Scientist: The target is the ribosome-associated translation inhibitor RaiA from the Parcubacteria group: MNIMISGKDFSLTPALKAFVEIKIQKLFHLAPSIQSAKVELDVDRNKHKGDIFRAEISVVMRGTALKAGDKSEHMQSAILRSIEKLSRRVTTLKEKNISSHKRQ

The starting nanobody, numbered sequentially along its chain, is: QVQLQESGGGLVQPGGSLRLSCAASGRLFGNNFMSWFRQAPGKEREFVAVALSGGGSTFYADSVQGRFTVSRDDAKNTVYLQMNSLKPEDTAVYYCAIVEFLSRGKIKDYWGQGTQVTVSS

Computed backbone of the complex, before any changes:
Amino acid sequence: MNIMISGKDFSLTPALKAFVEIKIQKLFHLAPSIQSAKVELDVDRNKHKGDIFRAEISVVMRGTALKAGDKSEHMQSAILRSIEKLSRRVTTLKEKNISSHKRQ
Amino acid sequence: QVQLQESGGGLVQPGGSLRLSCAASGRLFGNNFMSWFRQAPGKEREFVAVALSGGGSTFYADSVQGRFTVSRDDAKNTVYLQMNSLKPEDTAVYYCAIVEFLSRGKIKDYWGQGTQVTVSS
Repeated sequence: MNIMISGKDFSLTPALKAFVEIKIQKLFHLAPSIQSAKVELDVDRNKHKGDIFRAEISVVMRGTALKAGDKSEHMQSAILRSIEKLSRRVTTLKEKNISSHKRQ
Repeated sequence: QVQLQESGGGLVQPGGSLRLSCAASGRLFGNNFMSWFRQAPGKEREFVAVALSGGGSTFYADSVQGRFTVSRDDAKNTVYLQMNSLKPEDTAVYYCAIVEFLSRGKIKDYWGQGTQVTVSS
């Protein structure tokens, strides 16, 4: 299981990395065919709204790349919503593959 | 600066319960995670539970899900870990950690010194 986590324009901390890894591990449980995951965390400094945190999560599943992202004033919300979006896309791909196998 | 002090560790029988507390001295200015980690002898430190700020959600490692409950009291800058149905494999030093998200994308970690939990008959 390969999880790559990176932060743009800020340093990641052990506690934040651990939170992300736990949430990604639950996604791997949903779809064991996921080969790898890449998480990009970022901050956008906006003078009108203050800091806006962004999370983007990519997985490779059966040769297909799936991606989801979100933004929030709270990094935890950006991460959680991105994972929720990605989980729905993963589920959709799983259901599509099941239908293909039934065509035999 | 912010300093963390854990308490509530001890010796308990399998099936028993303990409640850990971790109080932060000083002021937290930004959004933060309050979390628990543990380290058993000869093993790497592992994540246990996290409570998000602002009345947010809690999350747990699979090994403790359903048995442990994390909570926080923001007025006291304190995080708690209620540990029920304890097993010998829960034996570890438990660490409190706070991740604070500050302006300009700065992130600070604060760590406690740890409290020993021993589950043995």

All structures and binding changes here are computational predictions, unconfirmed by measurement.

What happens with the binder mutations F59W in CDR2 and F101V in CDR3?

Colleague: They are predicted to weaken binding. In the parent, meaning the best design so far, F59 lies against target F19, K23 and L80, and F101 against target L16, F53 and M75. Tryptophan may crowd its site while valine underfills the other, but the variant has no reliable pose to show this. The parent stays.

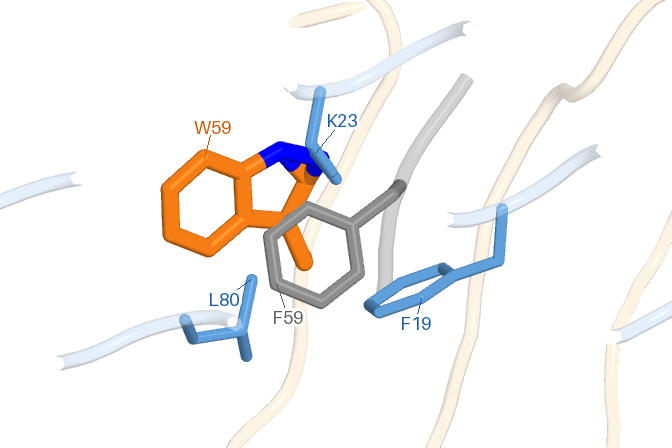
Binder F59W beside target F19, K23 and L80, with the old side chain gray, the new one orange and target residues blue. In every panel, a dashed line is a polar contact in that particular model; a bond that most other predictions lack is treated as absent in the text.

Scientist: What about F33N in CDR1, with V99Q and D109Y in CDR3?

Colleague: That ranks lower and is dropped. The parent's F33 touches target L16, F19 and Q76, its V99 meets target A15, and its D109 hydrogen-bonds to target T13. The new contacts are uncertain. Polar amides plausibly suit this largely nonpolar surface poorly, and tyrosine removes the carboxylate beside the threonine.

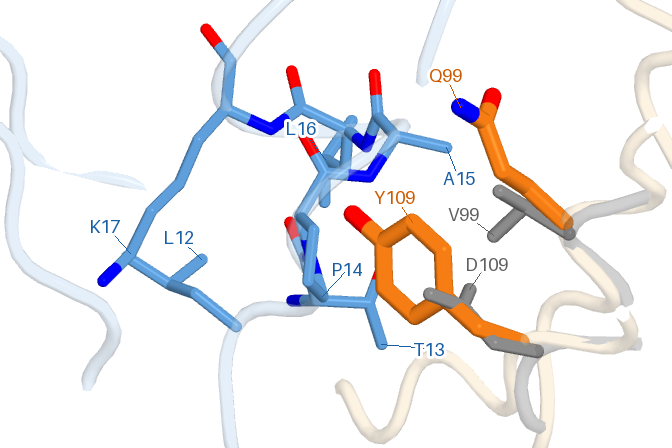
Binder D109Y and V99Q, overlaid on the parent's pose, near target T13, A15 and L16.

Scientist: And F33R and F101V, with G105W in CDR3?

Colleague: Predicted binding is reduced, so the parent stands. Both aromatic rings that meet target L16 disappear. Binder G105, whose backbone hydrogen-bonds to target D51, also gains a bulky side chain that could restrict the loop. Without a dependable pose, I cannot separate these possibilities.

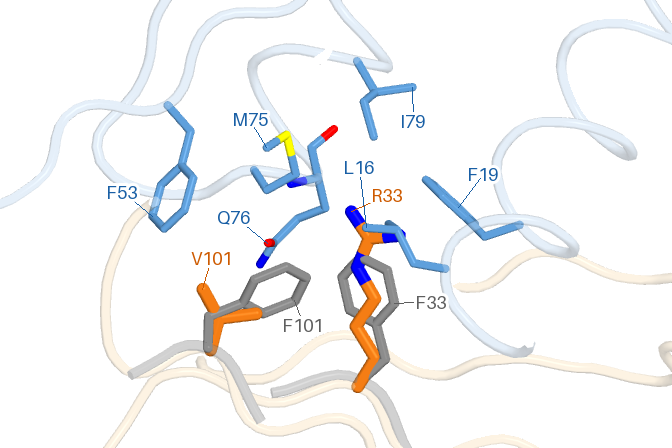
Binder F33R and F101V, overlaid on the parent's pose, near target L16, F19, F53 and M75.

Scientist: How do S35I in CDR1 and V99E and R104Q in CDR3 fare?

Colleague: They are expected to reduce affinity and are discarded. In the parent, S35 has no steady contact, V99 rests on target A15, and the R104 backbone hydrogen-bonds to target R45 and D51. Burying a glutamate's charge beside that alanine could be costly, although the variant's placement is unresolved.

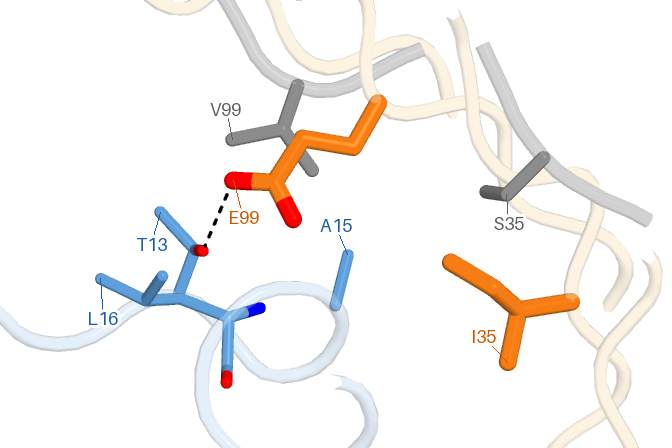
Binder V99E and S35I with target T13, A15 and L16.

Scientist: What does L52F in CDR2 do alongside L102N in CDR3?

Colleague: The pair is predicted to be damaging and is not kept. Binder L52 sits against target Q76, while binder L102 only grazes target D51. A rigid ring may not fit where leucine does, but no trustworthy pose supports that guess.

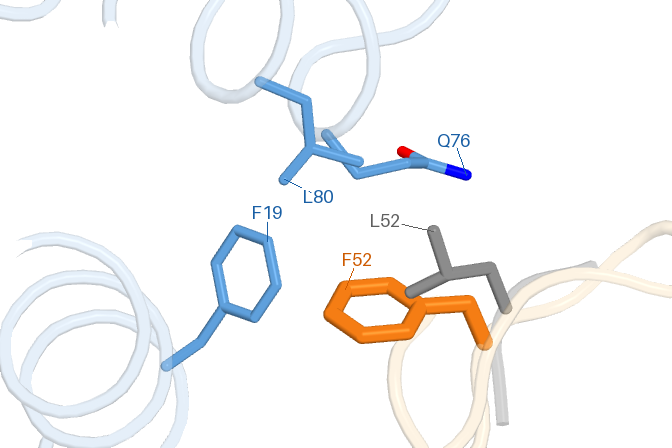
Binder L52F with target F19, Q76 and L80.

Scientist: Suppose CDR3 takes S103H, R104Y and D109Y.

Colleague: It ranks lower, leaving the parent in place. Binder S103 only brushes target D51, whereas the binder's R104 backbone and D109 make hydrogen bonds, the latter to target T13. Rings at these positions might disturb the loop's polar contacts, though where they settle is unclear.

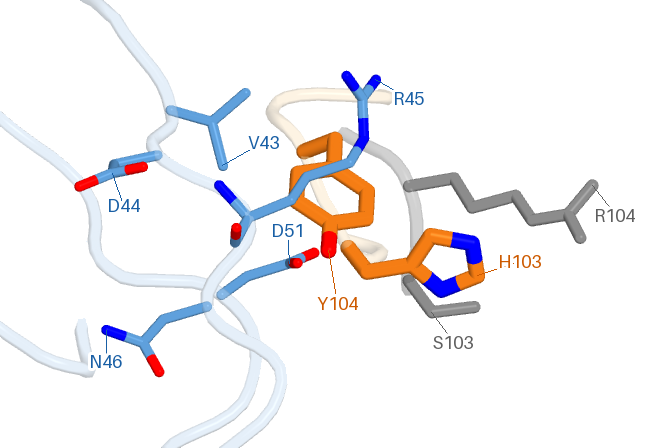
Binder R104Y and S103H, overlaid on the parent's pose, near target V43, R45 and D51.

Scientist: And R104Y with F33H?

Colleague: These are predicted to weaken binding, and neither is retained. Histidine keeps a ring but is smaller and more polar than phenylalanine, perhaps a poorer partner for target L16 and F19. The variant cannot be placed reliably, and binder R104Y could equally be responsible.

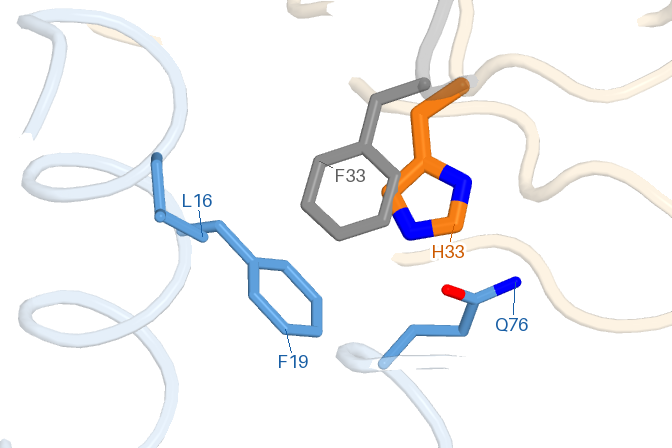
Binder F33H, overlaid on the parent's pose, near target L16, F19 and Q76.

Scientist: What comes of F29S in CDR1 and I107V in CDR3?

Colleague: Predicted binding is greatly improved, and this becomes the parent. Binder position 29 has no steady contact before or after. Binder I107 touches target F10 and T13, while the shorter valine also reaches target S11 and L16.

Nearby, binder F101 gains target F10, and binder R104 settles against target R45. Binder G105 trades its hydrogen bond to target D51 for a backbone-to-backbone bond with target S11. This suggests that the loop reseats itself, but neither mutation is tested alone.

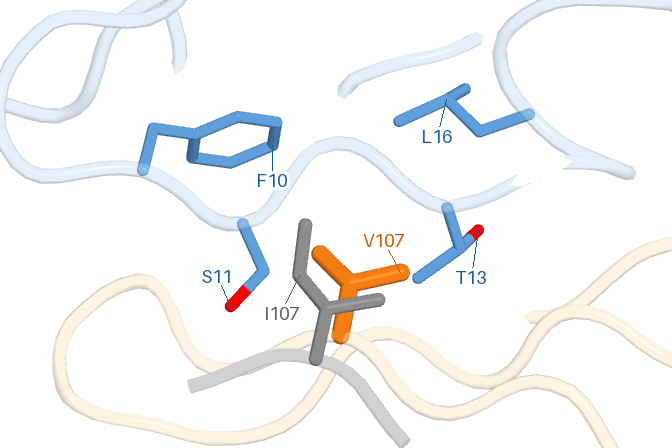
Binder I107V with target F10, S11, T13 and L16.

Scientist: From that parent, what about F33I with A97I and F101L in CDR3?

Colleague: They are expected to reduce affinity sharply and are rejected. Binder F33 covers target L16 and F19, and binder F101 covers target F10, L16, F53 and M75. The replacements remain hydrophobic, so ring shape may matter. However, enlarging binder A97, which skims target A15, could also cause crowding. No convincing pose emerges.

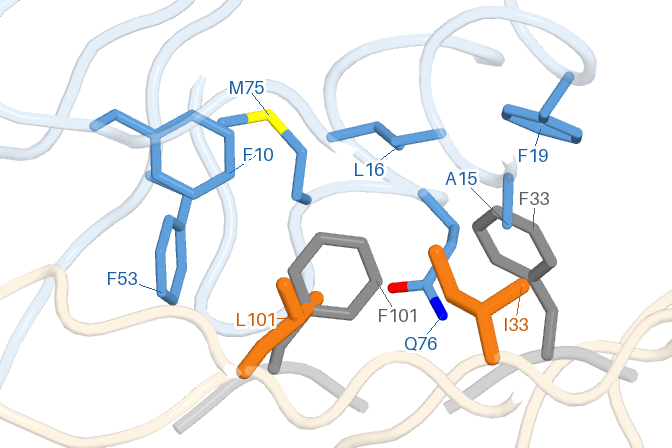
Binder F101L and F33I with target F10, L16, F19, F53 and M75.

Scientist: How does a round of L102A, V107I and D109E go?

Colleague: It is predicted to be advantageous, and all three carry forward. Binder E109 keeps the aspartate's hydrogen bonds to target T13 and the A15 backbone, and also touches target P14. An acid suits the start of a helix, where backbone NH groups are exposed, and glutamate's extra reach may help.

Binder A102 gives up faint contacts with target D51 and F53, and binder I107 retains only target F10 and L16. Binder V99 and F101 both lose target L16, and the latter loses target F10 too, so the contacts only partly explain the gain.

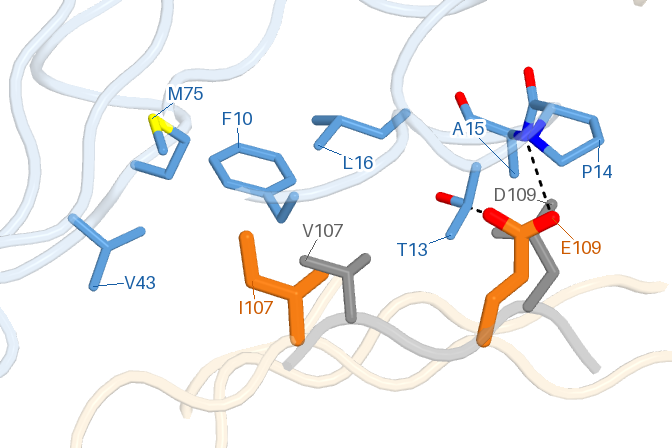
Binder D109E and V107I with target F10, T13, P14, A15 and L16.

Scientist: What about F59W, G105Y and E109H?

Colleague: That ranks far lower, so the parent remains. Histidine removes the carboxylate facing target T13 and A15. Tyrosine adds bulk where binder G105 lightly touches target V43, I52 and F53, and tryptophan enlarges the ring beside target F19. Any could hurt, and the resulting arrangement is uncertain.

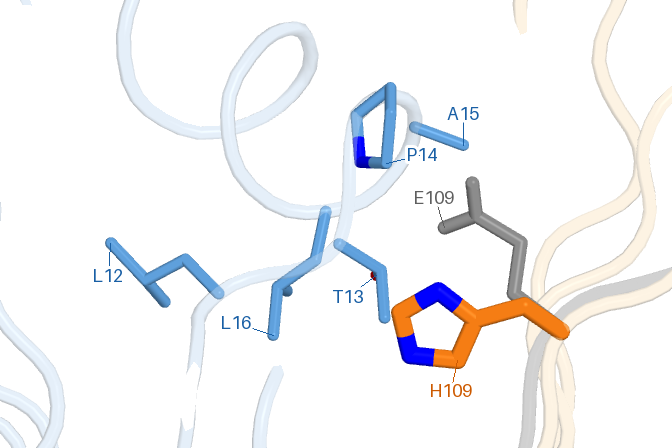
Binder E109H, overlaid on the parent's pose, near target T13, P14 and A15.

Scientist: And S29F, V99T and I107V?

Colleague: Together they are predicted to strengthen binding, giving a new parent. Binder position 29 still lacks a steady contact. Binder V99 rests on target A15, whereas the similarly shaped but polar threonine only grazes target T13, A15 and L16. Binder V107 keeps target F10 and exchanges target L16 for T13.

Binder F101 regains target L16, and the binder's R104 backbone hydrogen-bonds to target R45. Against that, binder N31 loses its hydrogen bond to target H74, and binder E109 leaves target P14. Improved variants have now swapped position 107 in both directions, so valine cannot claim the credit.

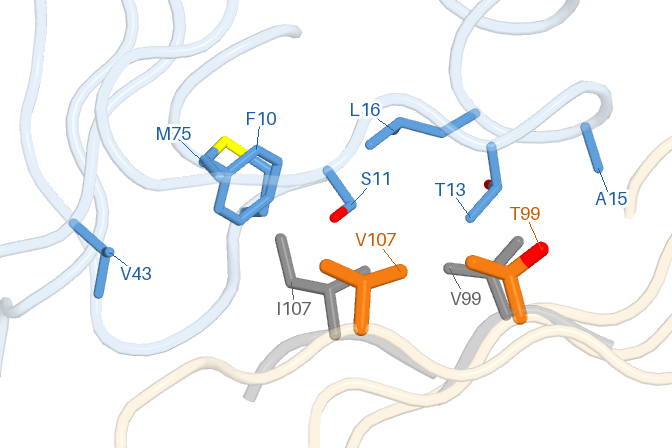
Binder I107V and V99T with target F10, T13, A15 and L16.

Scientist: What do A102L and S103P do?

Colleague: Predicted binding is essentially unchanged, and the parent is kept. Both binder positions go from no steady contact to a glancing one with target D51. They seem peripheral, which may explain why even a backbone-constraining proline is predicted to be tolerated.

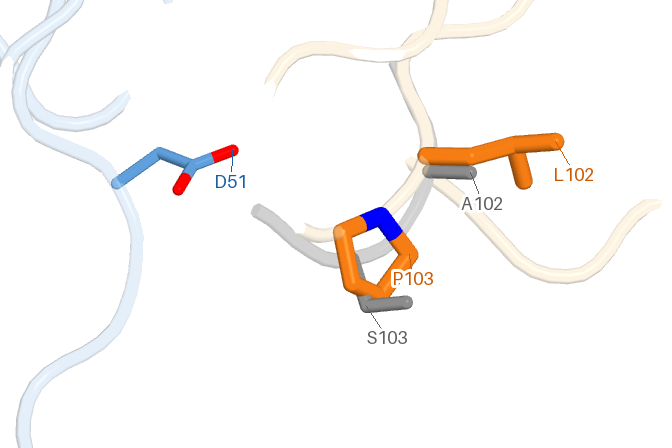
Binder A102L and S103P with target D51.

Scientist: How about F101E, G105M and V107S?

Colleague: They are predicted to be severely damaging and are dropped. Binder E101 hydrogen-bonds to the backbone of target M75 but loses the ring's packing against target F10, L16, F53 and M75. Binder S107 only brushes the target's F10, S11 and T13. Binder M105 reaches target D9, and binder F33 gains target Q76. The new contacts apparently cannot repay the lost hydrophobic burial.

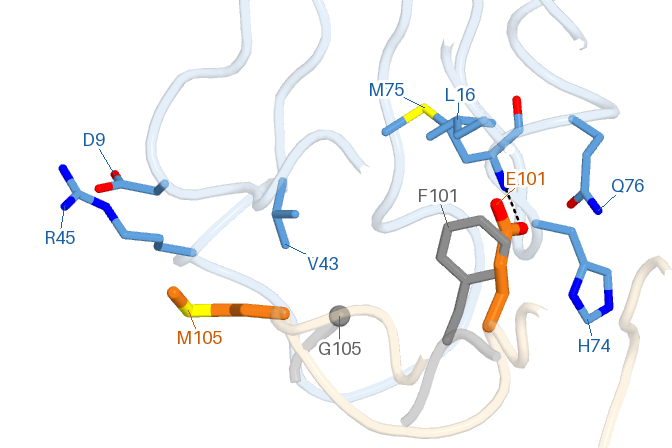
Binder F101E and G105M with target D9, L16, V43 and M75.

Scientist: And L52N, F59E and F101T?

Colleague: Predicted binding is much reduced, and the parent holds. Binder E59 forms a salt bridge with target K23 and touches target I22, but abandons target F19 and L80. Binder N52 keeps target F19 but loses Q76, while binder T101 scarcely reaches target M75 and Q76. A salt bridge seems poor compensation for so much nonpolar contact.

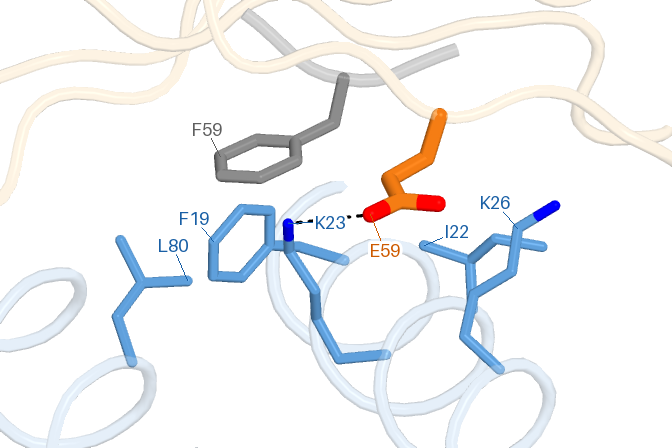
Binder F59E with target F19, I22, K23, K26 and L80.

Scientist: What happens with S35G, L52Q and G105I?

Colleague: The variant ranks far lower and is set aside. Glutamine puts a polar group where binder L52 meets target F19 and Q76. Replacing binder S35, which grazes target A15, with glycine may loosen the fold, while isoleucine at 105 may strain the loop near target F10 and F53. These remain guesses without a credible pose.

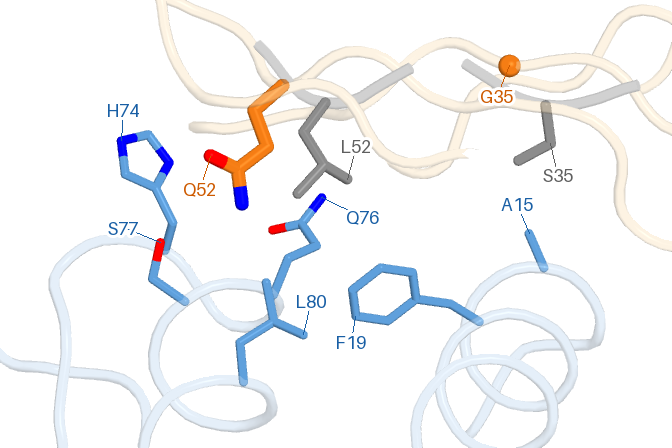
Binder L52Q and S35G with target A15, F19, Q76 and L80.

Scientist: Which design is best overall?

Colleague: The parent from round twelve, which carries V99T, L102A, I107V and D109E relative to the start, ranks far above it and has a confidently predicted interface: QVQLQESGGGLVQPGGSLRLSCAASGRLFGNNFMSWFRQAPGKEREFVAVALSGGGSTFYADSVQGRFTVSRDDAKNTVYLQMNSLKPEDTAVYYCAITEFASRGKVKEYWGQGTQVTVSS

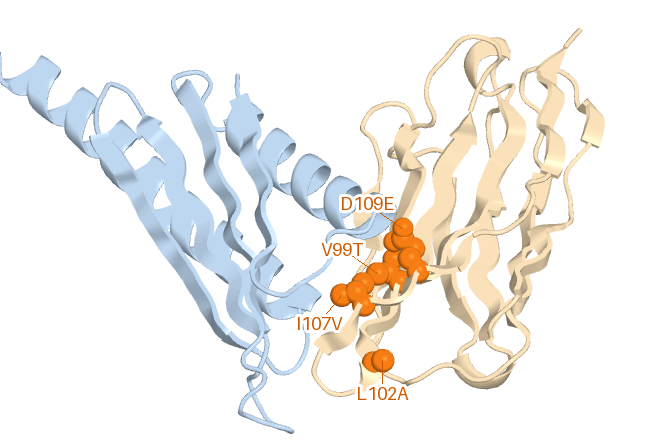
The whole final complex, with the target pale blue, the binder pale orange and side chains that differ from the start as orange spheres.

Scientist: So what does this target want from a binder?

Colleague: The predictions favor a hydrophobic, largely aromatic face. Binder F101 lies among target F10, L16, F53 and M75, binder F33 covers target A15 and L16, and binder F59 meets target F19, K23 and L80. The binder's V50, L52 and framework F37 and F47 extend that face along target A15, A18, F19 and I22. At binder position 107, valine or isoleucine suits target F10.

Around this, they favor an acid at binder 109, glutamate in the best design, hydrogen-bonding to target T13 and the A15 backbone. Binder R104 hydrogen-bonds with target R45, and the binder's framework D62 forms a salt bridge with target K26. Binder positions 102 and 103 allow some variation.

They disfavor replacing the binder's central phenylalanines or L52, enlarging G105, or putting a ring at 109. Those mutations always come with others, so each warning is an inference, but the pattern favors preserving hydrophobic contact over trading it for a new hydrogen bond or salt bridge.